# Shaping a minibinder for the copper chaperone PCu(A)C

The binder covers a stretch of β-strands and neighbouring loops on PCu(A)C, a copper chaperone from Gammaproteobacteria. This surface mixes methionines and histidines with charged side chains.

Target sequence: MKLNTLLLSSLLLSTSALAQSDIMVHQAYARATPPAAVNSAFFGEVMNHSDVERYIVSASSEVAAKVELHDVIKEGDVMKMRQVPEFVIPAQGTLVLKPGSFHIMLLELKKPLQEGENIEVEITFKNGEKQMITAPVKKVMSGMAEHSSH

Starting binder, 68 residues: MMTKLEELKKVLKERGFKFNYIPKRKILFIKAKNPEELAEIAEKFNLGGVEEADEEDPIFIVFVSHLE

In silico complex, binder last:
Amino acid sequence: MKLNTLLLSSLLLSTSALAQSDIMVHQAYARATPPAAVNSAFFGEVMNHSDVERYIVSASSEVAAKVELHDVIKEGDVMKMRQVPEFVIPAQGTLVLKPGSFHIMLLELKKPLQEGENIEVEITFKNGEKQMITAPVKKVMSGMAEHSSH
Amino acid sequence: MMTKLEELKKVLKERGFKFNYIPKRKILFIKAKNPEELAEIAEKFNLGGVEEADEEDPIFIVFVSHLE
Repeated sequence: MKLNTLLLSSLLLSTSALAQSDIMVHQAYARATPPAAVNSAFFGEVMNHSDVERYIVSASSEVAAKVELHDVIKEGDVMKMRQVPEFVIPAQGTLVLKPGSFHIMLLELKKPLQEGENIEVEITFKNGEKQMITAPVKKVMSGMAEHSSH
Repeated sequence: MMTKLEELKKVLKERGFKFNYIPKRKILFIKAKNPEELAEIAEKFNLGGVEEADEEDPIFIVFVSHLE
């Protein structure tokens, strides 16, 4: 008499759906730094293709000990910078991260950021979702005038 | 002994640029007509270039944490 112990293994159907983000980041870059610089910033365009507002509440990167969300407020001729608790990405809209506006500060850099490198910035949304952004390190050119030819 | 940042501020003042400094983030905002006016200063102090902070009122941002 055979004792058949039927182990009822519940078949966990792992749906391997490719997670498709409604958030696309375009033209991301980090500012290259001279030697001994300990701060930089991350810029780009964060596009929301969904019908609901999205919120960035924090960011992190291996290149910096501290990463902060900032904006710039202009009062007359004076520019002020402050840390903000979140960025809002409008439904079907774009959040622009640029110098003189919203941006992500990279503070206490572990090494200088060299042109030609890539860095990774992980953003965390208010709902707990995370998204990794790979961005090139770019040299910011001074606005050199075109040279006159002879 | 003057720091490189203090030297930069002195040069900006001597050349008649209006500016304001953000100590916590080591950032200067500089009012100029165009980025070319700042090119020699940016090279001298290794500012890595200047970026426009306001399209309607020409104000430029520079990062200066390496000058302290």

All structures and outcomes here are computed, and none is measured. Each design makes one substitution in the binder and is compared with the parent, the best design so far.

## 1. S65→H

What's the likely effect of S65→H?

Result: Likely a loss in binding. The binder's loop residue S65 rests against target N39 and hydrogen-bonds to the backbone of target V38 and N39. With histidine, no reliable bound arrangement emerges, perhaps because the ring cannot fit so close to that backbone.

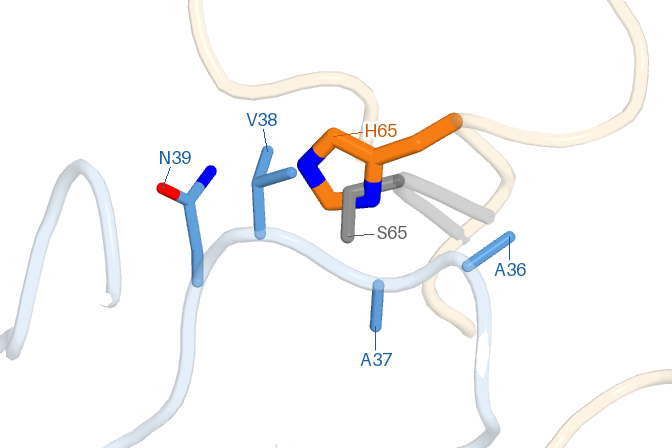
S65→H near target A36, A37, V38 and N39, with the old side chain gray, the new one orange and target residues blue. Here and below, any dashes link polar atoms that lie close in one sampled model; some don't hold up in repeat predictions, and the text doesn't count them.

## 2. F29→W

Does F29→W favour or disfavour binding?

Result: It is predicted to disfavour binding strongly. F29, on the binder's second strand, lies against target V72, M79 and M81. The variant's placement is uncertain, and the larger indole may be too bulky for this hydrophobic patch.

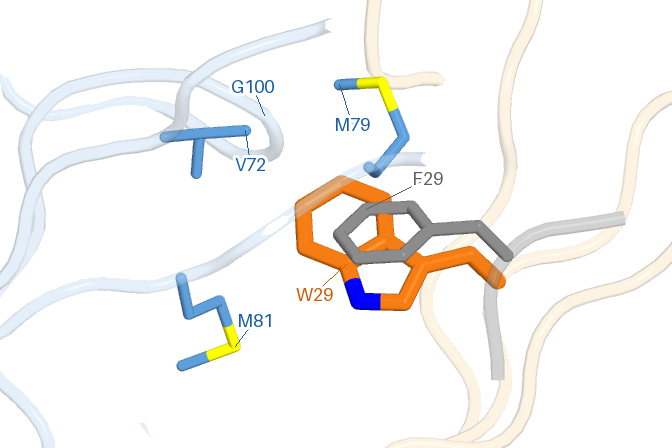
F29→W beside target V72, M79 and M81.

## 3. A53→R

Would you expect A53→R to destabilise the complex?

Result: Yes, the complex is likely much less stable. A53, in a binder loop, only grazes target M79, P99 and G100. Arginine leaves the docking unresolved. Such light contacts do not explain the loss, though a long, charged side chain may lack room.

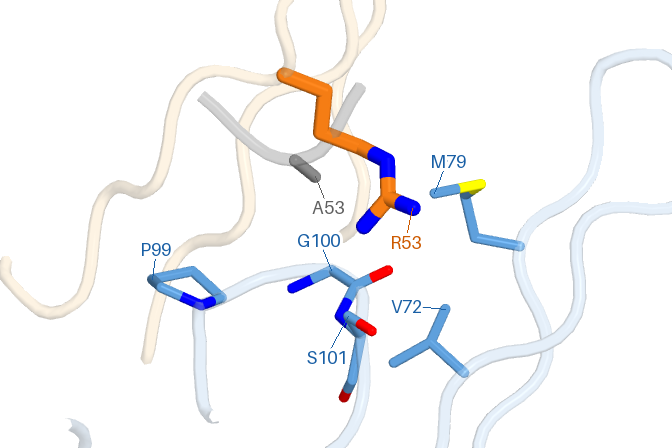
A53→R, overlaid on the parent's pose, near target M79, P99 and G100.

## 4. G48→D

True or false: would the G48→D design outperform the parent?

Result: False, it is predicted to underperform. The binder's G48 brushes target R31 and V140, and aspartate gives no dependable complex despite the positive charge nearby. This loop may need glycine's small size or backbone freedom.

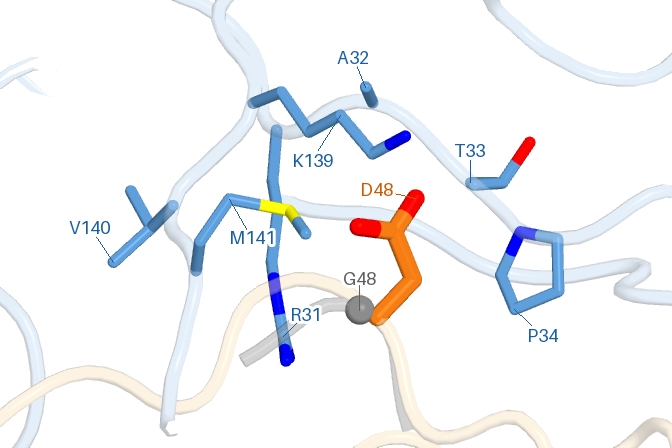
G48→D near target R31, P34 and V140.

## 5. D57→E

Is binding preserved with D57→E?

Result: Yes, predicted binding is essentially preserved. Either acid in this binder loop forms a salt bridge with target K74 and sits near the like charge of target D77. Glutamate loses the packing against K74 at no evident cost. The parent keeps D57.

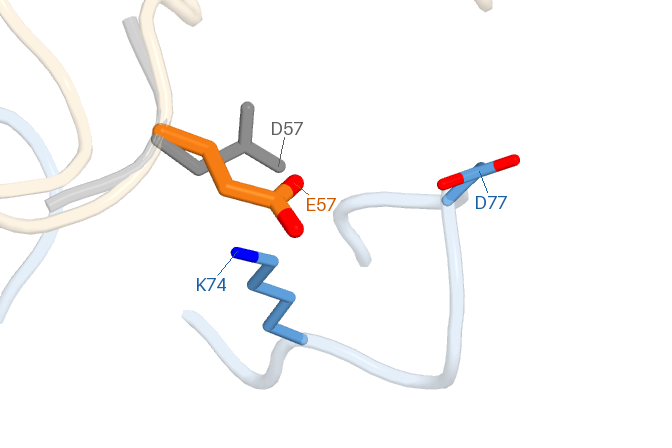
D57→E with target K74 and D77.

## 6. S65→E

How would you rate S65→E for binding?

Result: Harmful, most likely. Serine's hydrogen bonds to the backbone of target V38 and N39 give way to an uncertain pose. Since histidine also fares worse, the position probably suits a small hydrogen-bonding side chain.

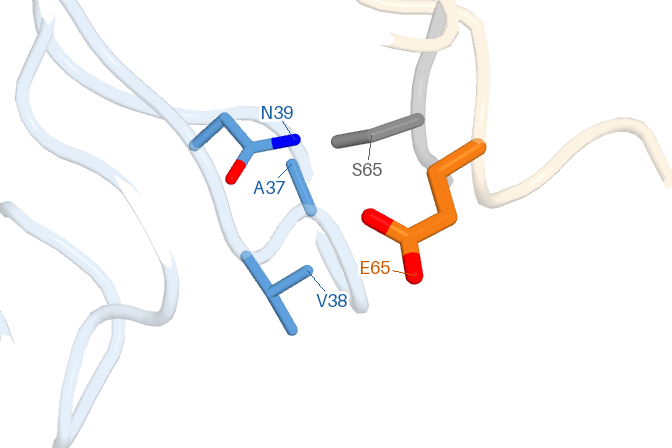
S65→E beside target A37, V38 and N39.

## 7. V50→S

What's the likely effect of V50→S?

Result: Likely a large loss in binding. V50, on the binder's third strand, only skims target V140, M141 and S142, yet the serine variant cannot be placed reliably. The contacts say little about why. A small polar residue may support the strand less well.

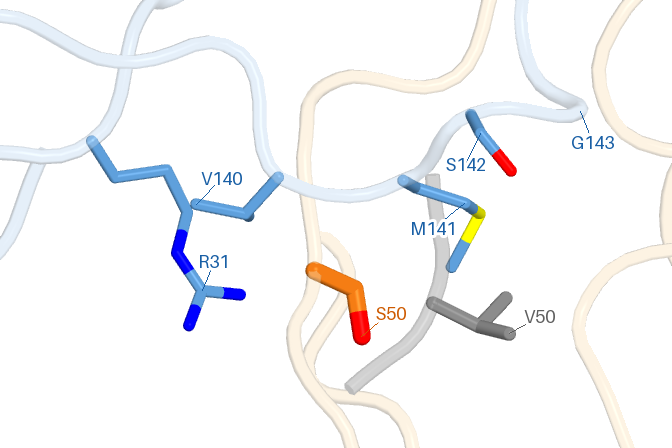
V50→S near target V140, M141 and S142.

## 8. F29→M

Does F29→M favour or disfavour binding?

Result: It is expected to disfavour binding sharply. Methionine is hydrophobic, but no convincing pose replaces the fit of binder F29 against target V72, M79 and M81. Together with the tryptophan result, this suggests that the patch prefers a phenyl ring's size and shape.

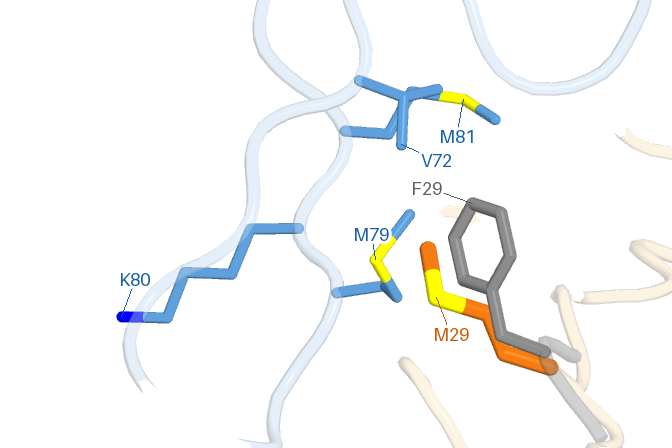
F29→M beside target V72, M79, K80 and M81.

## 9. E51→V

Would you expect E51→V to destabilise the complex?

Result: Yes, it is likely to be greatly destabilised. E51, on the binder's third strand, forms a salt bridge with target R31, hydrogen-bonds to target Y29 and leans on target P99 and V140. Valine can supply neither polar interaction, which may explain its poorly defined complex.

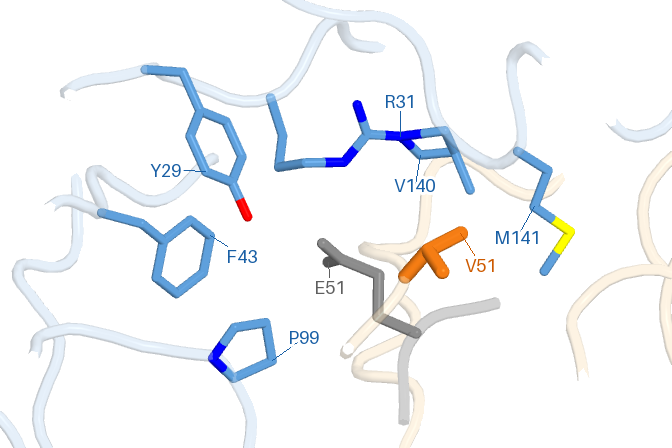
E51→V among target Y29, R31, P99 and V140.

## 10. R25→W

True or false: would the R25→W design outperform the parent?

Result: True, by a wide predicted margin. The binder's loop residue R25 forms a salt bridge with target E68, hydrogen-bonds to target H70 and lies across target H70, M81, M105 and L107. Tryptophan keeps that packing and a backbone hydrogen bond to target N39, and also reaches target R82. It trades arginine's polar side-chain links for a hydrogen bond to E68. A broad ring probably covers this largely nonpolar patch better. This design becomes the parent.

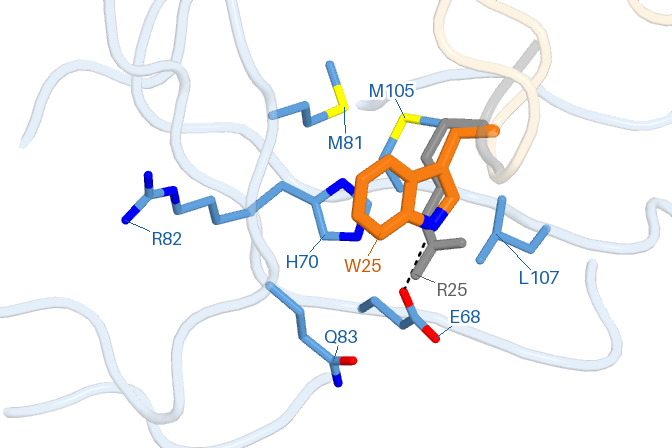
R25→W against target E68, H70, M81, R82, M105 and L107.

## 11. V50→W

Is binding preserved with V50→W?

Result: Yes, computed binding is about the same. Where valine makes only glancing contact, tryptophan rests on target M141 and S142 and gains a backbone hydrogen bond with M141. Binder E51 and I61 add packing, while binder L47 loses its backbone hydrogen bond to target R31. These changes bring no net gain, so V50 stays.

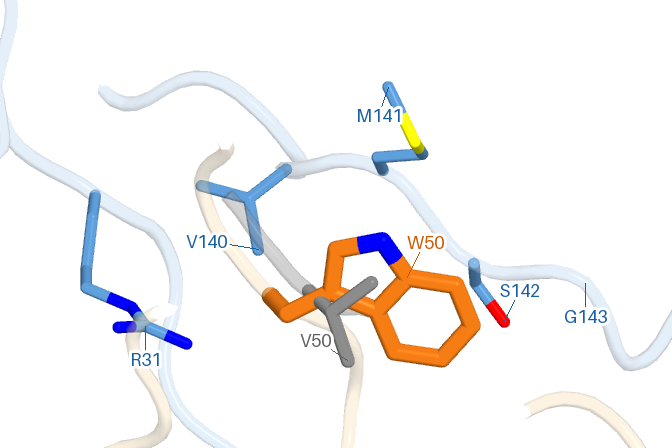
V50→W beside target V140, M141 and S142.

## 12. I61→E

How would you rate I61→E for binding?

Result: Beneficial, most likely. I61, on the binder's fourth strand, scarcely reaches target M81 and P99. Glutamate settles against target P99 and H103, hydrogen-bonding to H103 and the backbone of target G100. Its own backbone bonds to target R31 as binder L47 loses that link, and binder E51 and F63 gain packing. The carboxylate probably satisfies polar groups that isoleucine cannot. E61 is carried forward with W25.

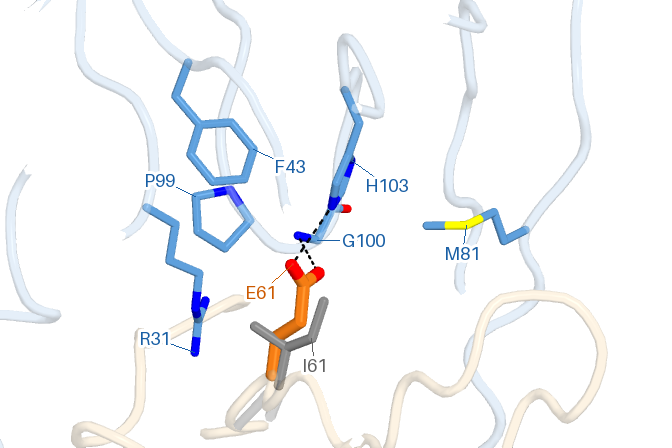
I61→E among target R31, P99, G100 and H103.

## 13. N20→L

What's the likely effect of N20→L?

Result: Likely a loss in binding. N20, on the binder's first strand, touches target V78 and hydrogen-bonds to the backbone of target M79. Leucine merely rests on M79. Binder I22 also loses its packing with target K80 and M81, as does binder D57 with target K74. The amide may hold this edge in position.

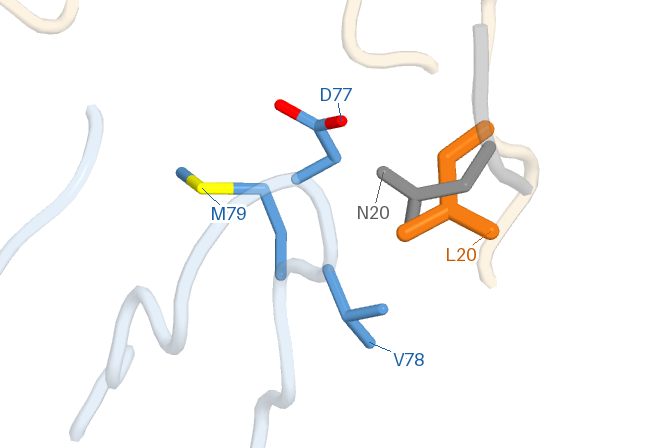
N20→L beside target D77, V78 and M79.

## 14. V50→L

Does V50→L favour or disfavour binding?

Result: It is predicted to do neither. Valine lightly touches target R31, V140 and S142, while leucine pairs its backbone with that of V140. With tryptophan also tolerated and serine not, hydrophobic character seems to matter more than size. The parent is unchanged.

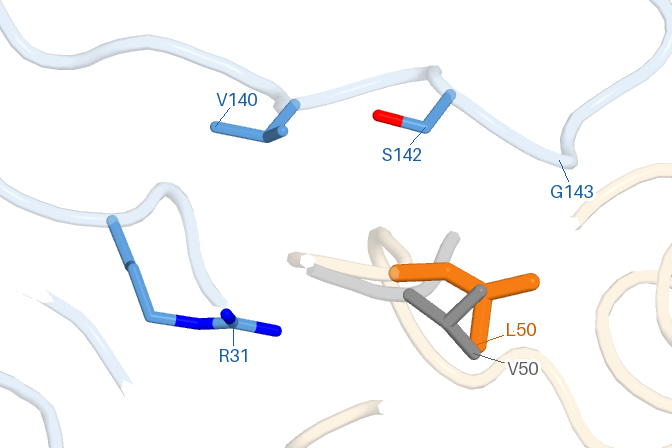
V50→L near target R31, V140 and S142.

## 15. P35→L

Would you expect P35→L to destabilise the complex?

Result: No, the complex is likely stabilised. In the binder's second helix, proline contacts target S142, whereas leucine contacts target G143. Packing against target K74 also passes from binder D57 and I59 to binder D54. Leucine may suit the helix or the adjacent target loop better, though the contacts leave the cause open. L35 joins the parent.

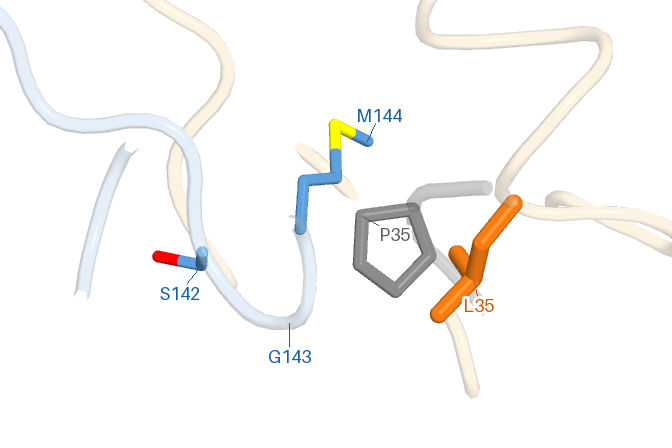
P35→L beside target S142, G143 and M144.

## 16. I27→V

True or false: would the I27→V design outperform the parent?

Result: False, the two are expected to tie. I27, on the binder's second strand, spans target M81 and M105, while the shorter valine reaches only M81. Other shifts may balance out: binder F29 gains contact with M81, for example, and binder E61 exchanges its hold on target H103 for a salt bridge with target R31. I27 stays.

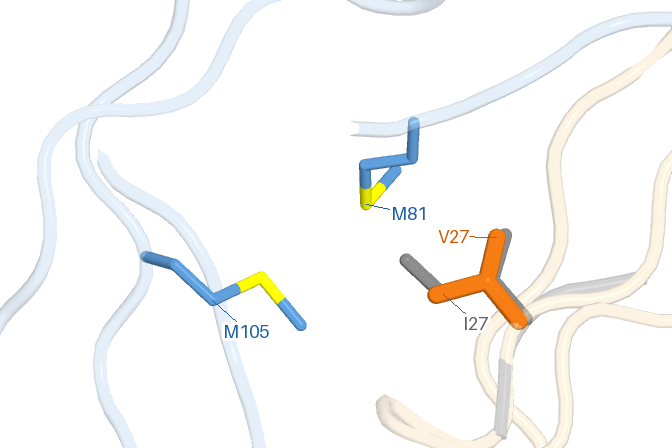
I27→V with target M81 and M105.

## 17. D54→Q

Is binding preserved with D54→Q?

Result: No, predicted binding is reduced. D54, in a binder loop, lies against target K74 and forms a salt bridge with it, whereas neutral glutamine finds no lasting partner. Among wider shifts, binder K31 switches from target D77 to target E146, and binder L38 and A39 leave target M144. The charge probably helps anchor the loop, and D54 stays.

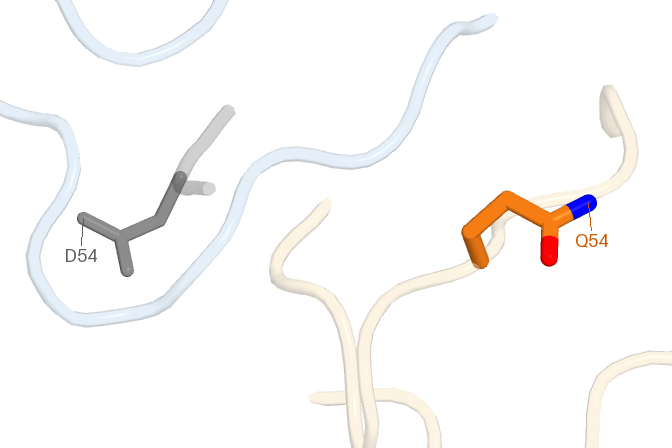
D54→Q, with the parent overlaid on the new pose and no target residue near enough to draw.

## What this target wants from a binder

The best design overall combines R25→W, I61→E and P35→L, and is predicted to bind far better than the start.

Final sequence: MMTKLEELKKVLKERGFKFNYIPKWKILFIKAKNLEELAEIAEKFNLGGVEEADEEDPIFEVFVSHLE

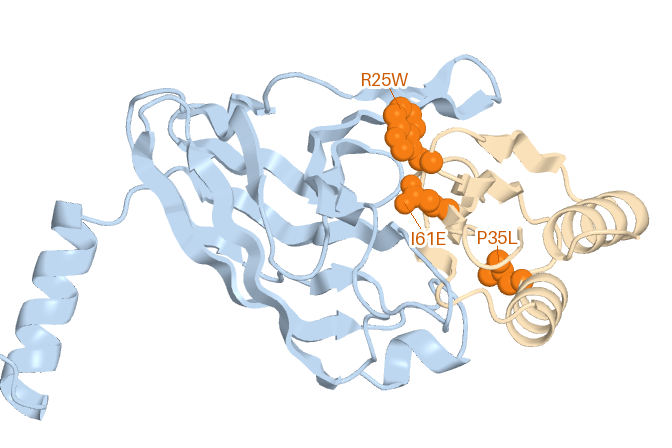
The final complex, with the target pale blue, the binder pale orange and the side chains that differ from the start as orange spheres.

The predictions favour hydrophobic cover for the target's methionine-rich strands: tryptophan at binder position 25, phenylalanine at 29, and isoleucine or valine at 27. Binder F63 also contacts this face but is untested. Beside the target loop from V140 to M144, they favour leucine at binder position 35 and a hydrophobic residue at 50.

They also favour specific polar partners: binder E51 for target Y29 and R31, binder E61 for target G100 and H103, and acids at binder positions 54 and 57 for target K74. Binder N20 and S65 supply compact side chains that hydrogen-bond to the target's backbone.

On the binder, the predictions argue against larger or charged replacements for G48, A53 and S65, reshaping F29, placing a small polar residue at 50, or removing the amide of N20 or the charge of E51 or D54.